Side-chain changes in a nanobody against a DUF86 domain-containing protein

The site posed a problem of mixed chemistry. Acidic side chains lay alongside an arginine, exposed backbone and nonpolar patches, so a binder had to accommodate both charges while fitting closely against helices and loops.

Target, a DUF86 domain-containing protein: MKDEVLSKLEKLQEYLRILRNYRSHSLEDLKKDVTLRGAVERYLEVSIECCLDIGEMIISWERARKPETYREVIEILGEIGVLPGDFADKFAPAAGFRNILVHMYAEIDVERVYLYLQRDLEDIEKFAVFVARYLEELAD

Starting nanobody: QVQLVESGGGLVQAGGSLRLSCAASGSISSANRMGWYRQAPGKQRELVAAIYSTGRTNYADSVKGRFTLSRDNAKNTVYLQMNSLKPEDTAVYYCNVIKKGDYWGQGTQVTVSS

Numbering is sequential along each chain, without an antibody scheme. All structures and outcomes came from computation, not from laboratory measurement.

In the starting model, the binder's CDR1 lay against target Glu79, Gly81 and Glu137. CDR2 reached Glu62, Ile80 and Tyr134, while CDR3 ran along Pro84 to Asp86 and met Arg133. Every change below was made to the binder.

1. The first mutant, p.Asn32Gly/p.Lys100Asn, was predicted to improve binding and became the best design so far. In CDR1, Asn32 had hydrogen-bonded to the backbone of target Gly78 and rested on Glu79 and Gly81, whereas glycine only grazed that stretch. In CDR3, Asn100 kept the backbone hydrogen bonds to target Gly85 and Asp86, trading lysine's salt bridge with Asp89 for a hydrogen bond to Asp86. Binder Tyr37 lost its bond to target Arg133. Neither change could be credited separately.

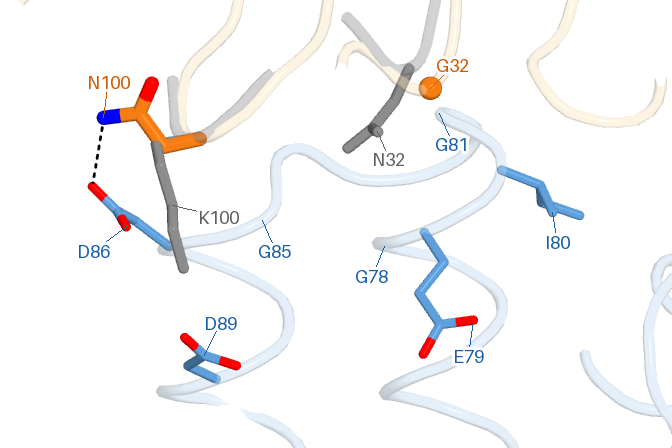
Changes p.Asn32Gly/p.Lys100Asn near target Gly78 to Gly81, Gly85, Asp86 and Asp89, with old side chains gray, new ones orange and target residues blue. These views use one predicted model apiece and draw its polar contacts as dashes; some don't hold up in repeat predictions, and the text doesn't count them.

2. With p.Arg33Leu/p.Asn58Tyr, predicted affinity decreased sharply. Arg33 in CDR1 had formed a salt bridge with target Glu137, and Asn58 in CDR2 had hydrogen-bonded to that residue's backbone. The mutant could not be placed reliably, so its contacts were unknown, but disturbing both partners of Glu137 was a plausible cause.

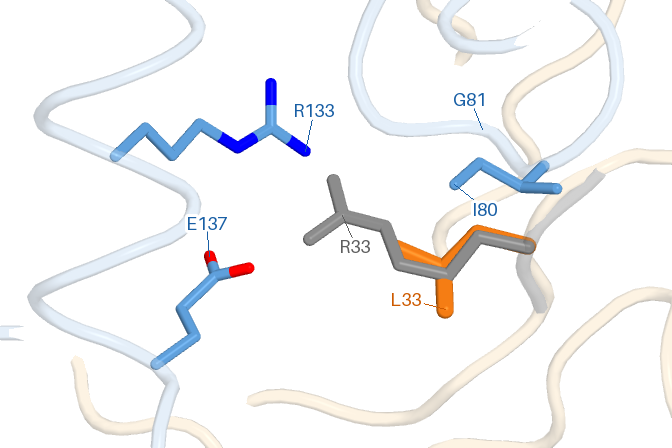
Change p.Arg33Leu, overlaid on the earlier pose near target Arg133 and Glu137.

3. Binding was predicted to be severely impaired by p.Gly32Leu/p.Asn100Trp, and no trustworthy binding mode emerged. Both positions had lain close to target backbone, Gly32 at Glu79 to Gly81 and Asn100 at Gly85 and Asp86. Large hydrophobic groups may have crowded either spot.

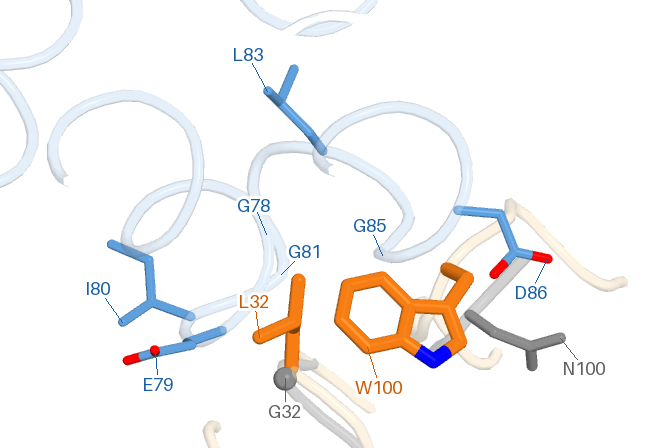
Changes p.Gly32Leu/p.Asn100Trp, overlaid on the earlier pose near target Glu79 to Gly81, Gly85 and Asp86.

4. The single change p.Gly32His decreased predicted affinity. Histidine found no stable partner where glycine had brushed target Glu79 to Gly81, and binder Asn100 lost its hydrogen bond to target Asp86. The ring apparently added bulk without offering anything in return.

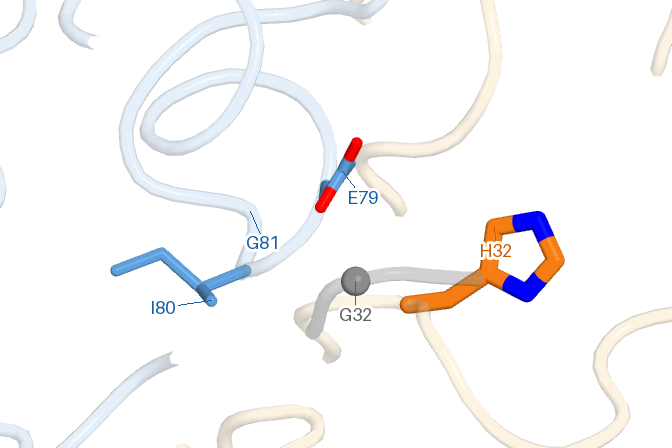
Change p.Gly32His beside target Glu79, Ile80 and Gly81.

5. For p.Asn100Leu, the decrease in predicted affinity was large. The backbone bonds to target Gly85 and Asp86 survived, but asparagine's additional hydrogen bond and packing against Asp86 disappeared. Leucine is similar in size yet cannot hydrogen-bond through its side chain, which probably made it a poor neighbor for a carboxylate.

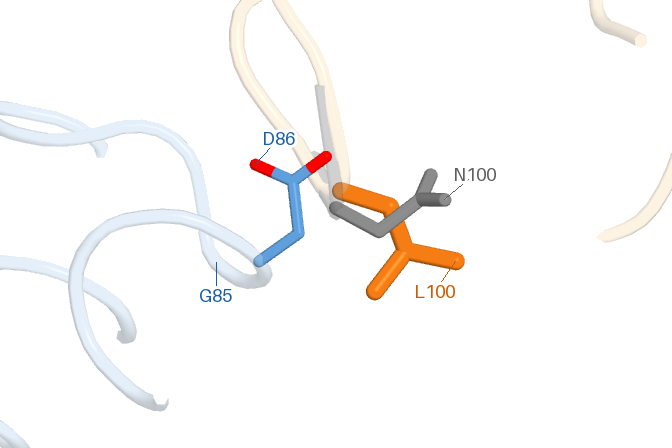
Change p.Asn100Leu beside target Gly85 and Asp86.

6. The pair p.Arg56Tyr/p.Asp102Leu was predicted to impair binding. Arg56 in CDR2 had formed a salt bridge with target Glu62, and Asp102 in CDR3 another with Arg133. The nanobody settled in a different orientation, with Tyr56 against target Ala64 and Arg65, and Leu102 against Tyr134 and Glu137. The new packing seemingly did not compensate for the lost charge pairs.

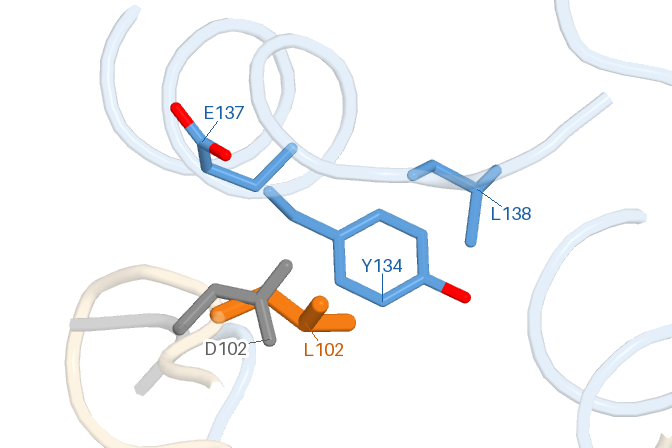
Change p.Asp102Leu near target Tyr134, Glu137 and Leu138, with the old binder overlaid on the new pose.

7. Predicted affinity decreased steeply with p.Arg33Asp/p.Tyr52Asp, which yielded no dependable complex. Arg33 had paired with target Glu137, and Tyr52 in CDR2 had leaned on Tyr134. Repulsion between the new carboxylates and Glu137, loss of the aromatic contact, or both could have been responsible.

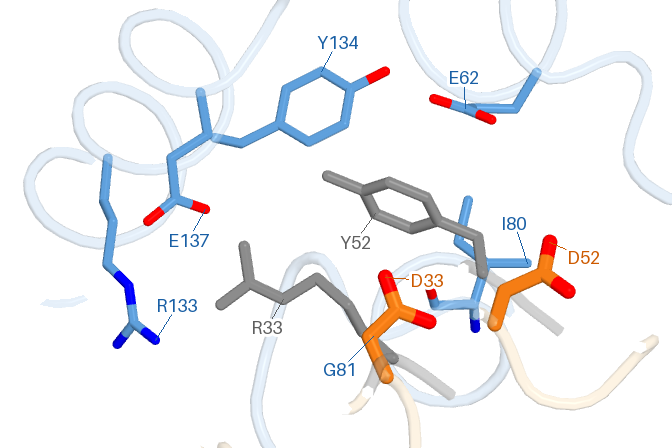
Changes p.Arg33Asp/p.Tyr52Asp, overlaid on the earlier pose near target Arg133, Tyr134 and Glu137.

8. Mutant p.Arg56Lys/p.Gly101Ser was predicted to impair binding. Lysine preserved the salt bridge with target Glu62 but not arginine's packing against it. In CDR3, Ser101 skimmed target Pro84 much as glycine had. Arginine's broad, flat guanidinium group may have mattered beyond its charge, although a cost from the serine could not be excluded.

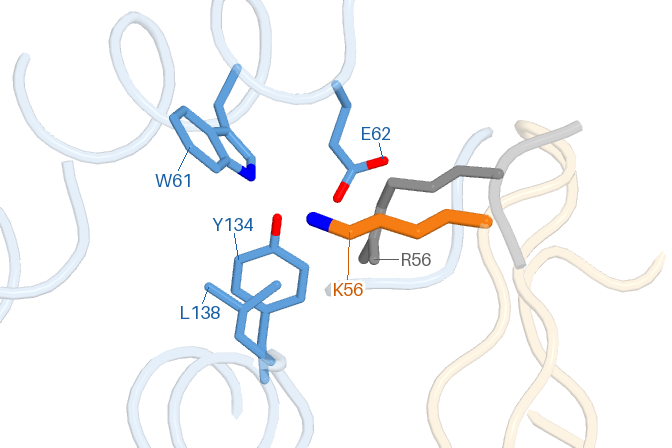
Change p.Arg56Lys near target Trp61, Glu62, Tyr134 and Leu138.

9. Introducing p.Asn100Val greatly decreased predicted affinity. Valine retained both the backbone bonds to target Gly85 and Asp86 and the packing on Asp86, but lacked asparagine's side-chain hydrogen bond. Together with the leucine result, this suggested that the position needed polarity and that touching the aspartate was not enough.

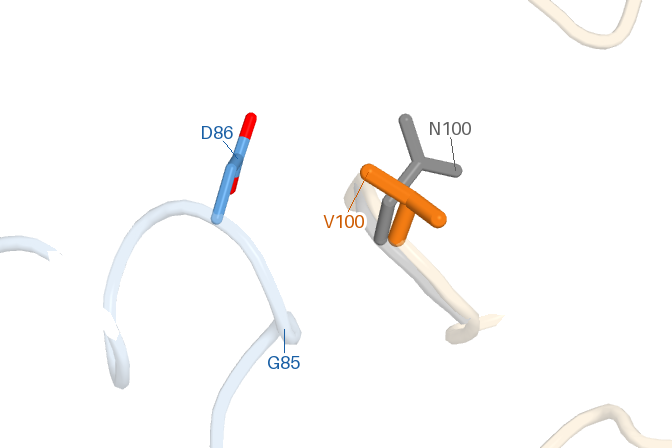
Change p.Asn100Val beside target Gly85 and Asp86.

10. On its own, p.Arg33Leu was predicted to impair binding. Leucine made only glancing contact with target Gly81 and Glu137. Losing the salt bridge to Glu137 apparently outweighed any relief from removing a positive charge near target Arg133. The penalty was smaller than in mutant 2, implying that Tyr58 had added to the damage there.

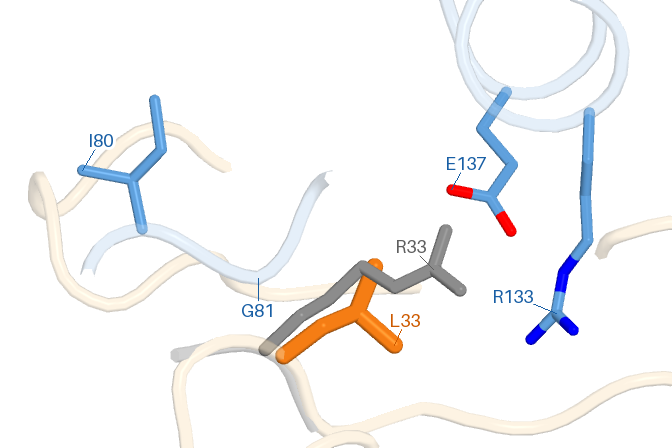
Change p.Arg33Leu near target Ile80, Gly81, Arg133 and Glu137.

11. With p.Gly101Ala/p.Asp102Tyr, predicted affinity was essentially unchanged, and the pair was not kept. Ala101 lightly touched target Pro84 and Gly85. Tyr102 gave up the salt bridge with Arg133, stayed against Phe130 and added packing on Pro84. Target Arg133 also lost its hydrogen bond with binder Asn96 and its unfavorable closeness to binder Arg33. These gains and losses may have cancelled out.

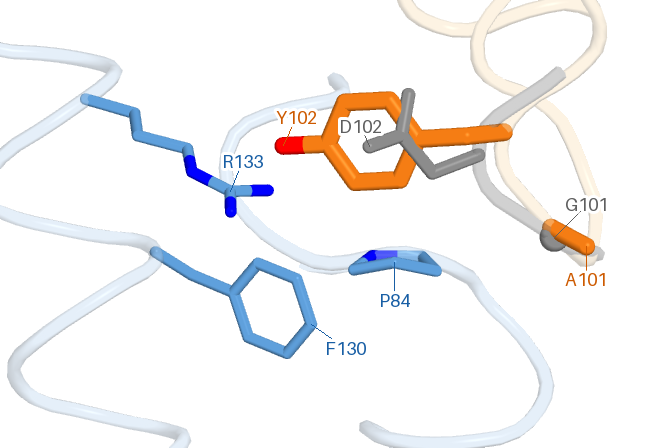
Changes p.Gly101Ala/p.Asp102Tyr near target Pro84, Phe130 and Arg133.

12. The combination p.Asn100Ile/p.Gly101Tyr was predicted to impair binding drastically and left the nanobody's placement uncertain. Isoleucine removed the polar group facing target Asp86, as leucine and valine had. A tyrosine where glycine had skirted target Pro84 might also have distorted CDR3, but its share was unknown.

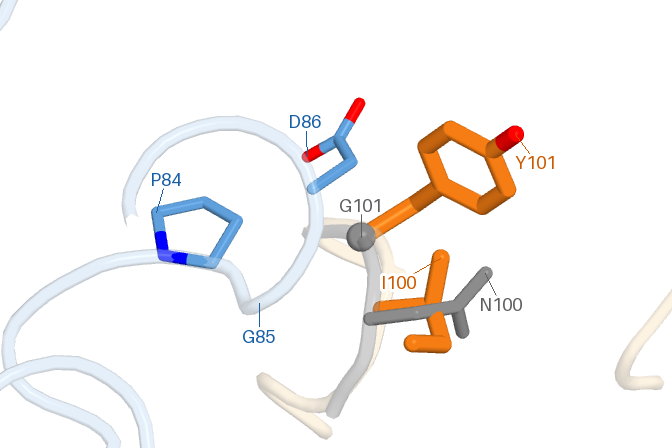
Changes p.Asn100Ile/p.Gly101Tyr, drawn with target Pro84, Gly85 and Asp86.

13. Predicted affinity increased with p.Arg33Lys, which was carried forward alongside Gly32 and Asn100. Lysine kept the salt bridge with target Glu137, remained near the like-charged Arg133 and no longer pressed on Gly81. The contacts did not clearly explain the gain. Perhaps a slimmer cation fitted more easily while retaining the charge that leucine lacked.

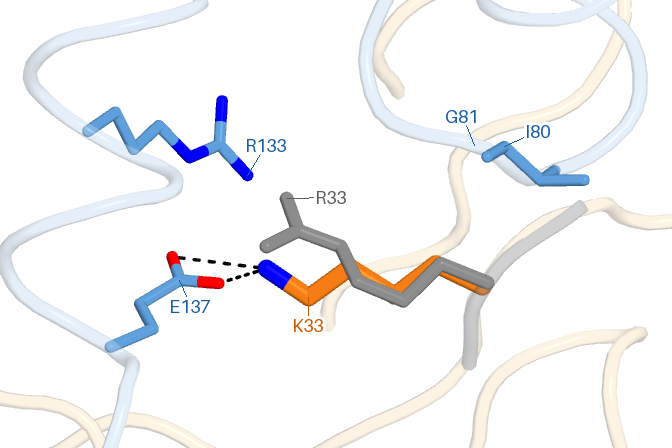
Change p.Arg33Lys near target Ile80, Gly81, Arg133 and Glu137.

14. A large decrease in predicted affinity followed p.Gly32Lys/p.Thr54Val, with no credible docked arrangement. Thr54 in CDR2 had hydrogen-bonded to target Glu62 and nestled against Ile80, and valine has nearly its shape but no hydroxyl. Lysine again put bulk at position 32, beside target Glu79 to Gly81. Either change could have been at fault.

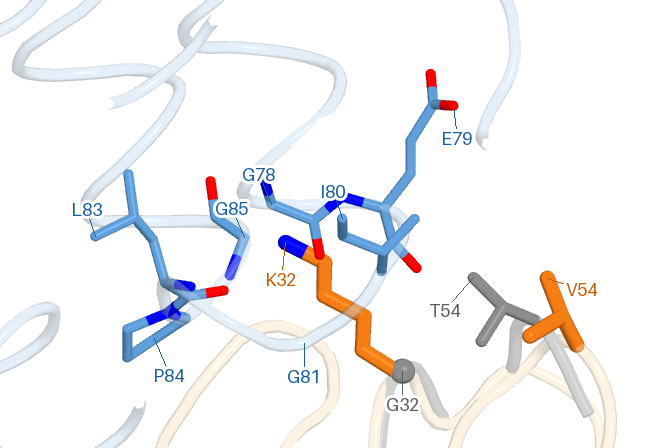
Changes p.Gly32Lys/p.Thr54Val, overlaid on the earlier pose near target Gly78 to Gly81 and Pro84.

15. Mutant p.Asn58Gln/p.Lys99Gln was predicted to improve binding, and both changes were retained. The longer Gln58 packed against target Ala139 instead of hydrogen-bonding to the backbone of Glu137. In CDR3, Gln99 kept lysine's backbone bond to target Gly85. Binder Asn100 lost its side-chain hydrogen bond to Asp86, so that particular bond was evidently not indispensable. The contacts left the source of the gain unclear.

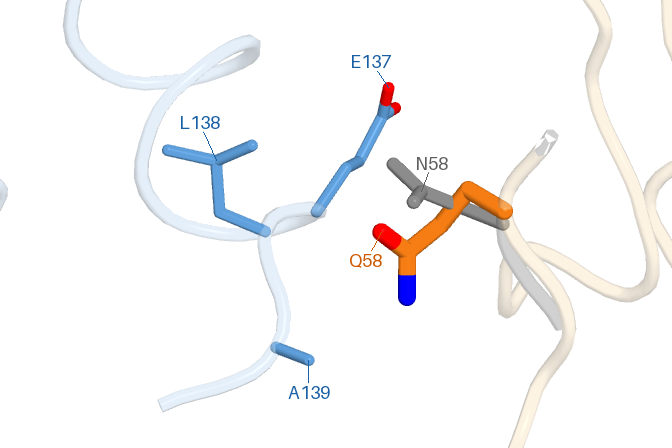
Change p.Asn58Gln beside target Glu137, Leu138 and Ala139.

The best design overall was mutant 15, carrying p.Asn32Gly/p.Arg33Lys/p.Asn58Gln/p.Lys99Gln/p.Lys100Asn. Its predicted affinity was far higher than that of the starting nanobody, and its interface was modelled with confidence.

Final nanobody: QVQLVESGGGLVQAGGSLRLSCAASGSISSAGKMGWYRQAPGKQRELVAAIYSTGRTQYADSVKGRFTLSRDNAKNTVYLQMNSLKPEDTAVYYCNVIQNGDYWGQGTQVTVSS

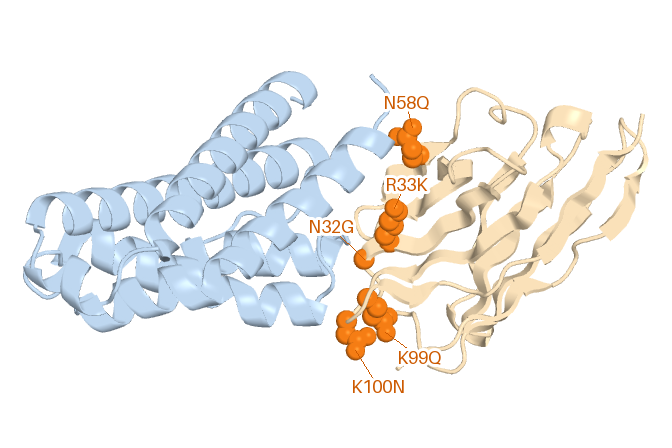
The final complex, with the target pale blue, the binder pale orange and side chains that differ from the start shown as orange spheres.

For this target, the predictions favored positive charges facing the glutamates: lysine at binder position 33 for target Glu137, and arginine at 56 for Glu62, accompanied by the hydroxyl of Thr54. Along target Gly85 and Asp86, they favored backbone pairing through binder positions 99 and 100, with a small polar amide at 100. Glycine was preferred at 32. The glutamines at 58 and 99 were supported only as a pair.

Binder Tyr37, Asn96 and Asp102 engaged target Arg133, although tyrosine at 102 was tolerated together with Ala101. Binder Leu47, Tyr52 and Ile98 supplied packing on target Glu137, Tyr134 and Pro84, respectively, and Ser53 bonded to the backbone of Glu79, but none of these was tested alone.

The predictions argued against bulk at binder position 32, hydrophobic side chains at 100 and loss of the positive charge at 33. More tentatively, they disfavored acidic groups near target Glu137 and replacement of binder Arg56. No mutant that swapped a polar contact for a hydrophobic side chain was predicted to improve binding.